# Mutating a minibinder against a Bacteroidota glycosyl transferase family 1 domain-containing protein

Target sequence: MIVPLFSGSGIRIKIIEGMALGKAIISTAIGAEGIDYKNGENILIANTPEEFLEAVEKCSESREFCNFIGSNARKLIEEKHNLDLITQKLEKFYKMVLEN

Starting minibinder: SKEIRKEIKKRFKRSKKFLKMLEKEGIMSHRLYRIVKGAIDEHIDDEDDDVETKEFVLAFVPVVAKRVLKDKGLDVDKYMKLL

This is the structural model for those sequences.
Amino acid sequence: MIVPLFSGSGIRIKIIEGMALGKAIISTAIGAEGIDYKNGENILIANTPEEFLEAVEKCSESREFCNFIGSNARKLIEEKHNLDLITQKLEKFYKMVLEN
Amino acid sequence: SKEIRKEIKKRFKRSKKFLKMLEKEGIMSHRLYRIVKGAIDEHIDDEDDDVETKEFVLAFVPVVAKRVLKDKGLDVDKYMKLL
Repeated sequence: MIVPLFSGSGIRIKIIEGMALGKAIISTAIGAEGIDYKNGENILIANTPEEFLEAVEKCSESREFCNFIGSNARKLIEEKHNLDLITQKLEKFYKMVLEN
Repeated sequence: SKEIRKEIKKRFKRSKKFLKMLEKEGIMSHRLYRIVKGAIDEHIDDEDDDVETKEFVLAFVPVVAKRVLKDKGLDVDKYMKLL
């Protein structure tokens, strides 16, 4: 349902997959980089443990809110980014592996 | 390093036991417990997560625990020693 992801690098396939499954995603701004999201509509942005707590509490107190975020997340991925973002992430990952 | 990742995994397991105790005793709601446990389960065996990401999830556990203990009017310091 909620997948708090923390990242210092590029687009996370995990976030894309979670959104495509209709999960409510709470992520850092860095972790969600490259996704054309709207905070509070199709993803919840949080950057500190306290901000994550606030987002988790909001989702825990309201299943309807959690479902609203998750449904909008799926819609975004299906309309704009699902295949192209996944392809770009794999290409960047492959390039990073070769450089190392 | 692999040693750091093994230690982090042990800390995740301890955190899950602590959260389950809070839920079992009615201190943490079942829904909140499942959300935080789910965050741990998503990251505990993920080889693509860096150490910083795992450490952040570990730091989240005491933040949640302190909030629910305070809301129940319980002795926060006493319970946090169990973690």

Every structure and binding outcome here is predicted by computer rather than measured.

## Round 1: E42D/H43Q/D49S/T53Y

Problem: Binder residues E42 and D49 form salt bridges with target K14, while H43 rests on target P4 and T53 grazes target F6. Is E42D/H43Q/D49S/T53Y predicted to bind worse than the starting design?

Solution: Yes, it is worse, and no reliable complex emerges. Shortening one acid and removing another may weaken the hold on K14, though the other mutations could also contribute.

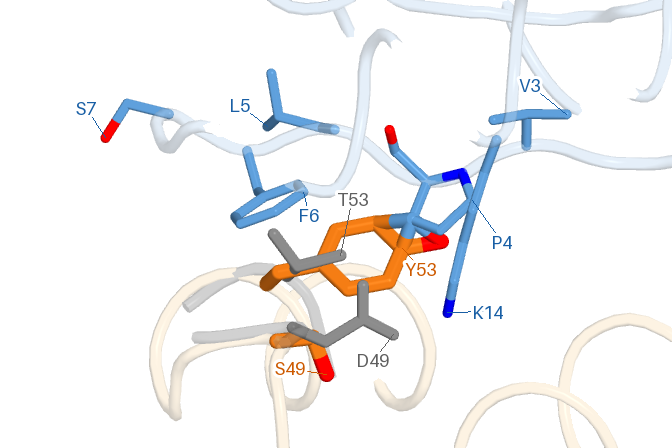
T53Y and D49S near target F6, S7 and K14, with old side chains in gray, new ones in orange and target residues in blue. In every panel, a dashed line is a polar contact in that particular model; the discussion ignores those that don't recur across predictions.

## Round 2: S29L/R31E/D46N/V63A

Problem: Binder S29 skims target S60, and R31 hydrogen-bonds to the backbone of target C59 and S60, near the like-charged target R63. Binder D46 pairs with target K14, and V63 touches target P49 and L53. Could S29L/R31E/D46N/V63A boost predicted binding?

Solution: No, it likely reduces binding, and the binder's placement becomes uncertain. Losing a charge at 46 and nonpolar bulk at 63 may outweigh any benefit elsewhere.

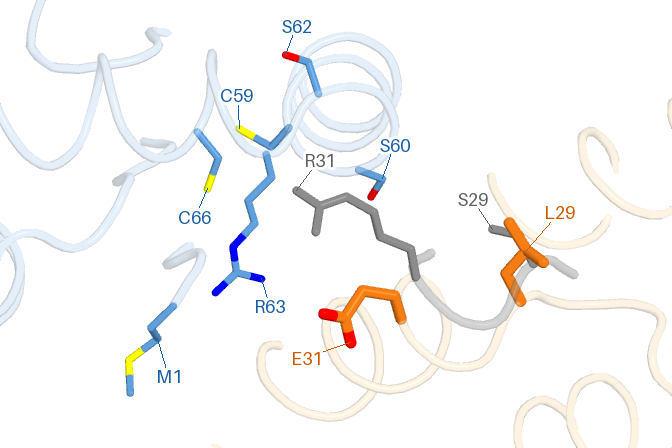
R31E and S29L near target C59, S60 and R63.

## Round 3: T53F/F56K

Problem: On binder helix 3, T53 brushes target F6, and F56 nestles among target F6, N47, T48, P49 and F52. Is T53F/F56K predicted to enhance affinity, reduce it or leave it level?

Solution: It reduces predicted affinity, leaving no convincing pose. Charged lysine is probably a poor substitute for an aromatic ring in this largely nonpolar patch, although T53F may share the blame.

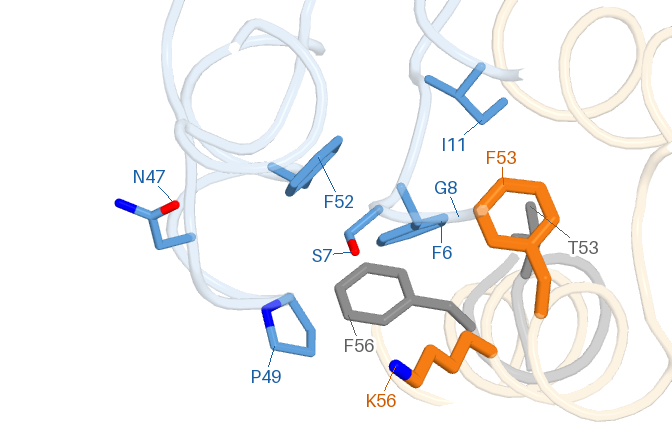
F56K and T53F near target F6, P49 and F52.

## Round 4: I35V/D46A/F60Y/V63L

Problem: Binder I35 touches target V56 and S60, and D46 pairs with target K14. Binder F60 covers target P49, F52, L53 and V56, with V63 alongside. True or false: I35V/D46A/F60Y/V63L weakens predicted binding.

Solution: True, by a wide margin, and the complex is unresolved. One plausible cost is burying tyrosine's hydroxyl against a greasy surface.

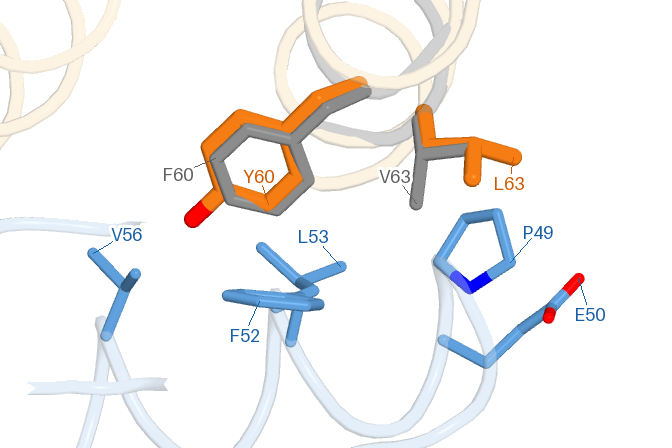
F60Y and V63L near target P49, F52, L53 and V56.

## Round 5: I35A/E42P/D46S/V63I

Problem: Binder I35 and V63 lie against the target helix spanning P49 to S60, while E42 and D46 pair with target K14. Does I35A/E42P/D46S/V63I retain, exceed or fall short of the starting design's predicted binding?

Solution: It falls far short, with no dependable placement. Both acids disappear, alanine offers less surface, and proline may disrupt binder helix 2.

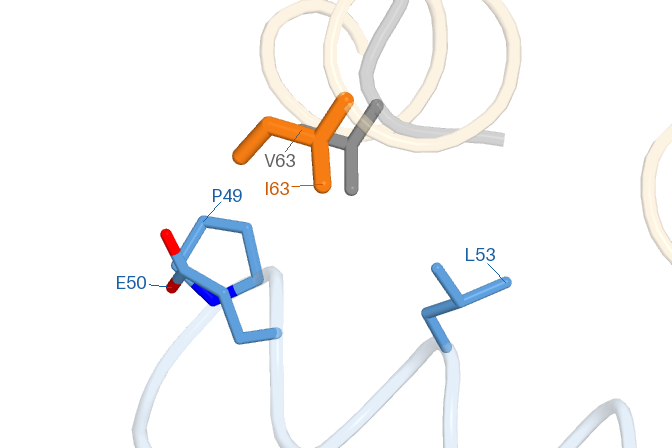
V63I near target P49, E50 and L53.

## Round 6: L32A/A39Y/F56I/R67K

Problem: Binder L32 grazes target V56 and S60, and A39 has no lasting contact. Binder F56 sits between target F6 and F52, while R67 touches target L53 and pairs with target E57. Is L32A/A39Y/F56I/R67K predicted to bind worse than the starting design?

Solution: Yes, far worse, without a trustworthy pose. Isoleucine is nonpolar but may fail to replace the broad ring of F56, and tyrosine at 39 could crowd the interface.

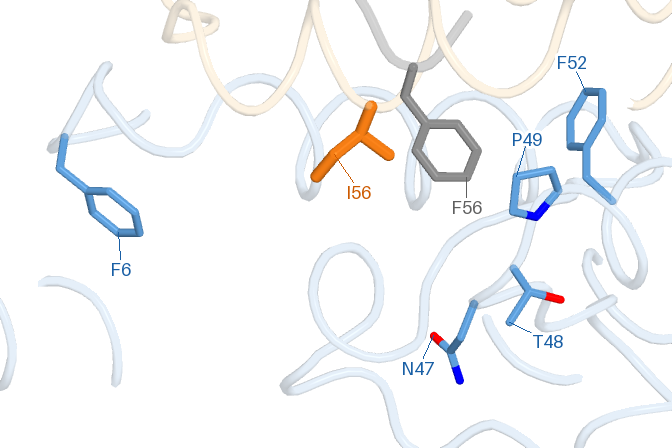
F56I near target F6, N47, P49 and F52.

## Round 7: R31E/V63L

Problem: Binder R31 bonds to the target backbone at C59 and S60 but sits near the positive target R63. Binder V63 touches target P49 and L53. Could R31E/V63L boost predicted binding?

Solution: Yes, it likely boosts binding, and this becomes the working design. Binder E31 gives up the backbone bonds but forms a salt bridge with target R63, plausibly turning repulsion into attraction. Binder L63 keeps valine's partners. Both mutations appeared in earlier losing sets, so a failed combination does not condemn every member.

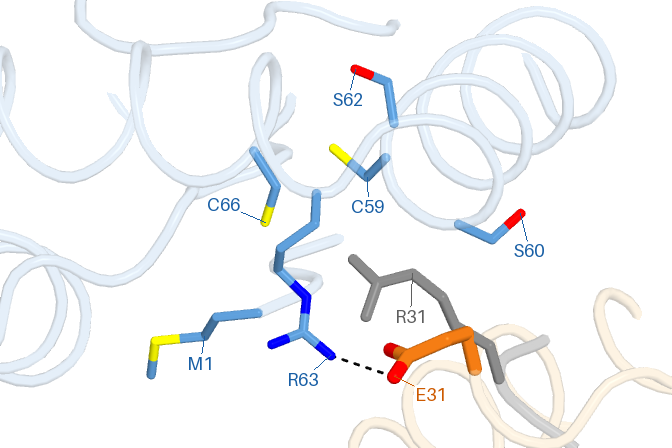
R31E near target C59, S60 and R63.

## Round 8: E31K/E52Q/R67K

Problem: Binder E31 pairs with target R63, E52 touches target F6, and R67 meets target L53 and E57. Categorise the predicted effect of E31K/E52Q/R67K: affinity-enhancing, affinity-reducing or neutral.

Solution: Affinity-reducing. Binder Q52 still touches F6, and K67 keeps the E57 salt bridge with less packing. Binder K31 restores positive charge beside target R63, a likely cost.

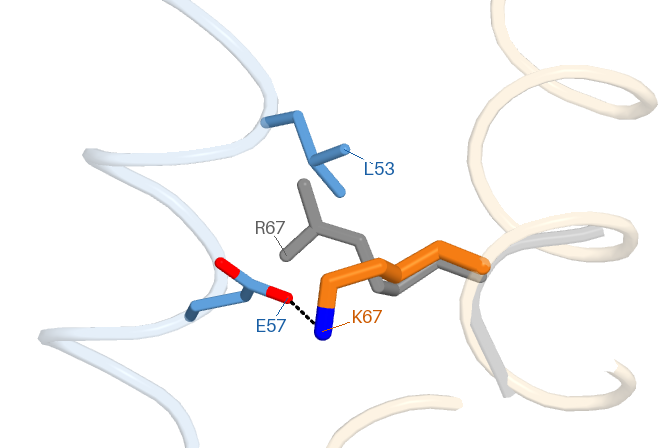
R67K near target L53 and E57.

## Round 9: D46E/T53V/R67F

Problem: Binder D46 pairs with target K14, T53 now touches target P4, and R67 bridges to target E57. True or false: D46E/T53V/R67F is predicted to bind less well than the working design.

Solution: True, much less well, and the pose is uncertain. Phenylalanine cannot form the E57 salt bridge, while valine lacks threonine's hydroxyl. Either loss could matter.

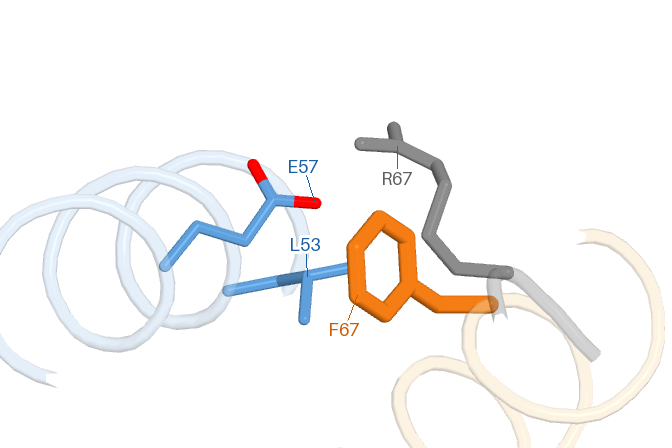
R67F near target L53 and E57.

## Round 10: M28L/D50S/P62I

Problem: Binder loop residue D50 just reaches target S7. Neither M28, in another loop, nor P62, in helix 3, holds a target contact. Does M28L/D50S/P62I retain, exceed or fall short of the working design's predicted binding?

Solution: It exceeds it and becomes the working design. None of the new residues steadily touches the target, but the pose shifts. Binder I35 gains target P4, and A39 and H43 gain target F6, while E31 loses its salt bridge. Removing a mid-helix proline may let the binder settle differently, though that mutation is not tested alone.

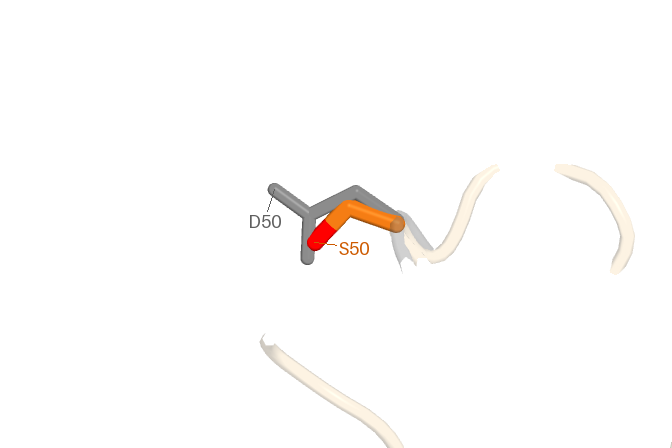
D50S, with the old binder laid onto the new pose and no target residue close enough to draw.

## Round 11: E23K/D46N/E55Q/A59G

Problem: Binder A59 rests against target P49, while E23, D46 and E55 have no stable target partners in this pose. Is E23K/D46N/E55Q/A59G predicted to bind worse than the working design?

Solution: No, it is better, and it takes over as the working design. Binder G59 only grazes P49, while R34 now touches target M1 and hydrogen-bonds to the backbone of target I2. Shedding acids might ease the approach to the acidic target helix, but the contacts do not establish a cause.

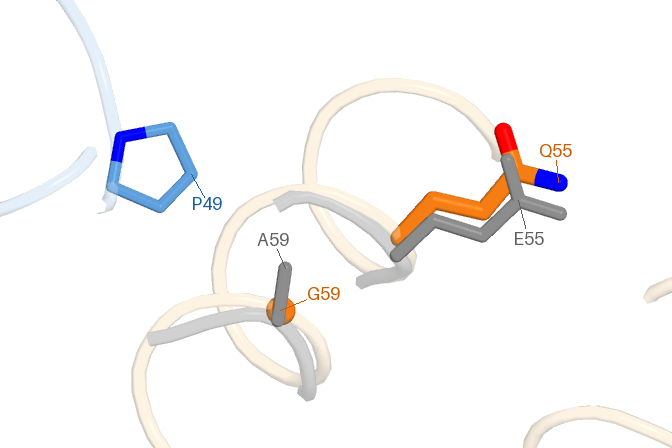
A59G and E55Q, with target P49.

## Round 12: E31M/R34V/A39L/L63H

Problem: Binder E31 skims target I2 and S60, and R34 holds target M1 and I2. Binder A39 touches target F6, and L63 meets target P49 and E50. Could E31M/R34V/A39L/L63H boost predicted binding?

Solution: No, it likely reduces binding sharply. Binder M31 reaches target S60, L39 moves to target I2 and P4, and H63 hydrogen-bonds to target E50. However, V34 loses its grip, I35 loses target P4, and F60 loses target V56. The new contacts apparently cannot repay those losses.

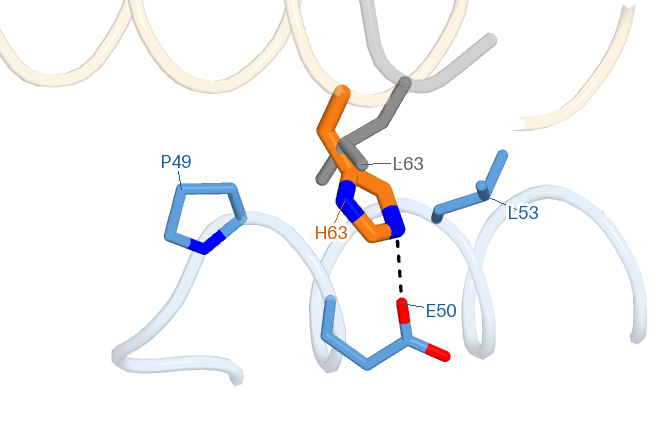
L63H near target P49, E50 and L53.

## Round 13: E31K/S50D/G59A/L63V

Problem: Binder E31 lightly touches target I2 and S60, and S50 has no steady partner. Binder G59 and L63 sit by target P49. Is E31K/S50D/G59A/L63V predicted to enhance affinity, reduce it or leave it level?

Solution: It reduces predicted affinity. Binder K31 meets target S60, A59 rests on P49, and V63 adds target L53. Meanwhile, binder R34 releases target M1 and I2, and F60 loses P49, suggesting that local gains come at the expense of the overall fit.

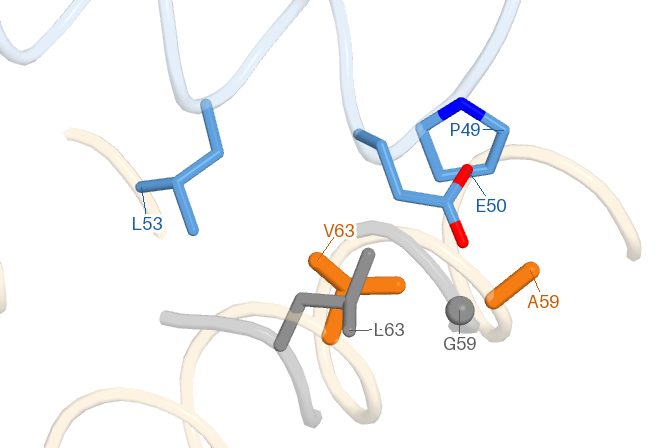
L63V and G59A near target P49, E50 and L53.

## Round 14: S15Q/V36A/K81A

Problem: Binder S15, V36 and K81, in helices 1, 2 and 4, make no sustained target contact. True or false: S15Q/V36A/K81A weakens predicted binding.

Solution: True, so the working design stays. The replacements also stay clear of the target, yet binder F60 loses target P49. The effect seems indirect, perhaps through the binder's internal packing.

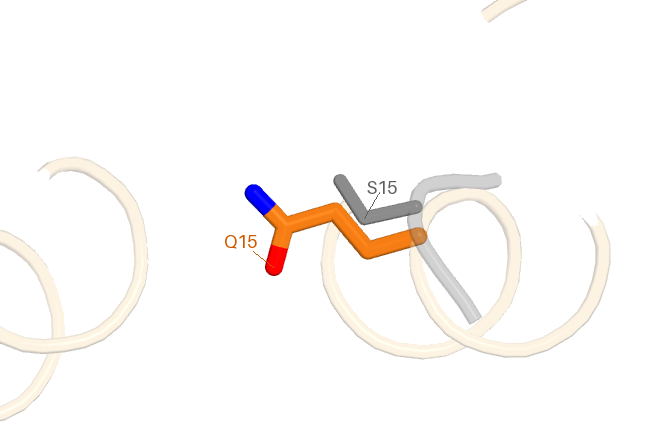
S15Q, with no target residue near enough to draw.

## Round 15: R34K/E42K/D49E

Problem: Binder R34 holds target M1 and I2, E42 pairs with target K14, and D49 brushes target S7 and G8. Does R34K/E42K/D49E retain, exceed or fall short of the working design's predicted binding?

Solution: It falls far short. Binder K34 loses arginine's contacts, K42 merely skims target L5, and E49 grazes S7. Charge alone seems insufficient at 34, and reversing it at 42 removes the K14 salt bridge.

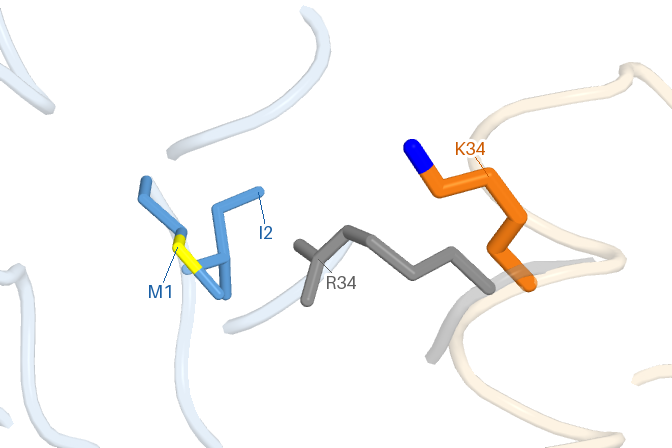
R34K near target M1 and I2.

## Round 16: I35M/H43W/F56R/L63N

Problem: Binder I35 touches target I2 and P4, and H43 brushes target F6 and S7. Binder F56 and L63 both lie against target P49. Is I35M/H43W/F56R/L63N predicted to bind worse than the working design?

Solution: Yes, far worse, with no credible complex. Arginine and asparagine put polar groups where nonpolar side chains sat, probably undermining the central packing.

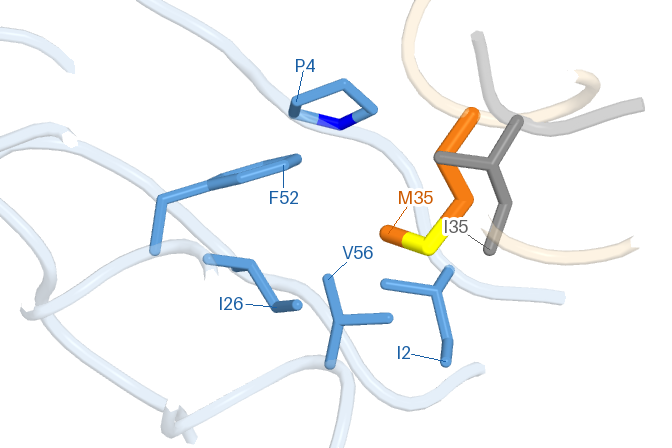
I35M near target I2, P4, F52 and V56.

## Round 17: R11A/E25K

Problem: R11 and E25 sit on binder helix 1, without lasting target contacts. Could R11A/E25K boost predicted binding?

Solution: No, binding likely stays about level, and the mutations are not kept. Neither replacement engages the target, which may explain the tolerance.

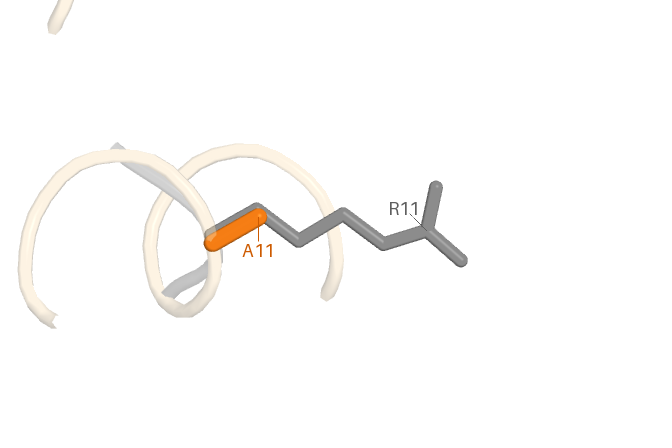
R11A, with no target residue within drawing range.

## Round 18: E31D/D49Y/R67K

Problem: Binder E31 grazes target I2 and S60, D49 skims target S7 and G8, and R67 meets target L53 and E57. Categorise the predicted effect of E31D/D49Y/R67K: affinity-enhancing, affinity-reducing or neutral.

Solution: Strongly affinity-reducing. Binder D31 loses touch, K67 keeps arginine's partners, and Y49 reaches target I11 and K14. Binder R34 loses target M1 and I2, and A39 loses target F6. The bulky tyrosine may tilt helix 2 out of place.

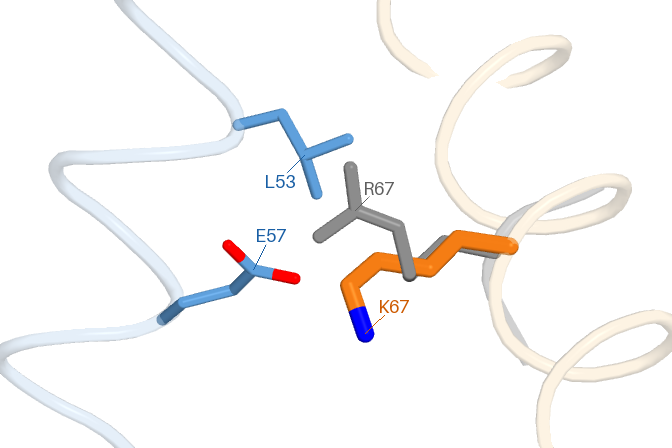
R67K beside target L53 and E57.

## Round 19: D49S/T53L/V57M

Problem: Binder D49 brushes target S7 and G8, T53 rests on target S7, and V57 touches target F6. True or false: D49S/T53L/V57M is predicted to bind less well than the working design.

Solution: True, much less well, and no reliable pose remains. Larger side chains at 53 and 57 may crowd this target loop.

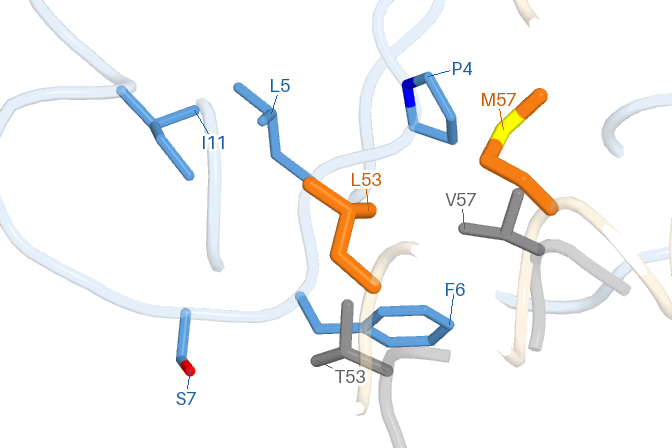
T53L and V57M near target P4, F6 and S7.

## The final design

The best design comes from round 11 and carries E23K/M28L/R31E/D46N/D50S/E55Q/A59G/P62I/V63L. It is predicted to bind far better than the start, with a confidently modelled interface.

Final sequence: SKEIRKEIKKRFKRSKKFLKMLKKEGILSHELYRIVKGAIDEHIDNEDDSVETKQFVLGFVILVAKRVLKDKGLDVDKYMKLL

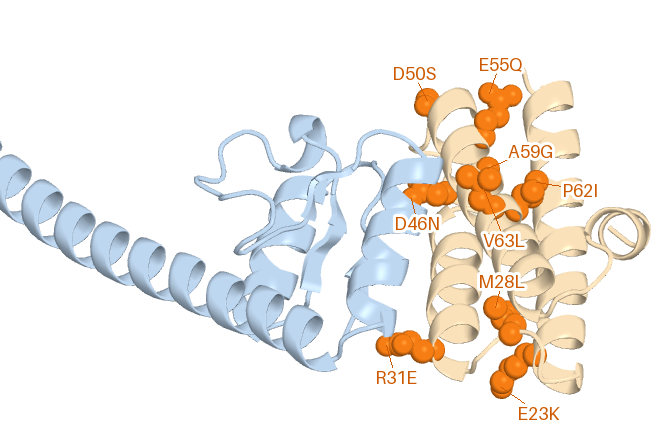
The final complex, with the target in pale blue, the binder in pale orange and side chains that differ from the start as orange spheres.

## What this target wants

The predictions favor a nonpolar center on binder helix 3. Phenylalanines at 56 and 60 cover target F6, P49 and F52, with F60 extending to target L53 and V56. Leucine at 63 and valine at 57 flank them, and compact threonine at 53 meets target S7. From helix 2, isoleucine at 35 covers target I2 and P4, and alanine at 39 fits against target F6.

Around that center, the favored polar partners are binder R34 for the backbone of target I2, binder E42 for target K14, and binder R67 for target E57. Glutamate at 31 is retained, although its salt bridge disappears with the shift in pose.

Because mutations come in groups, the warnings are tentative. The predictions argue against polar replacements at 56, 60 and 63, extra bulk at 39, 49, 53 and 57, and lysine at 31, 34, 42 or 67. They also favor judging the whole fit, since distant mutations can move the interface and a new contact may cost better ones.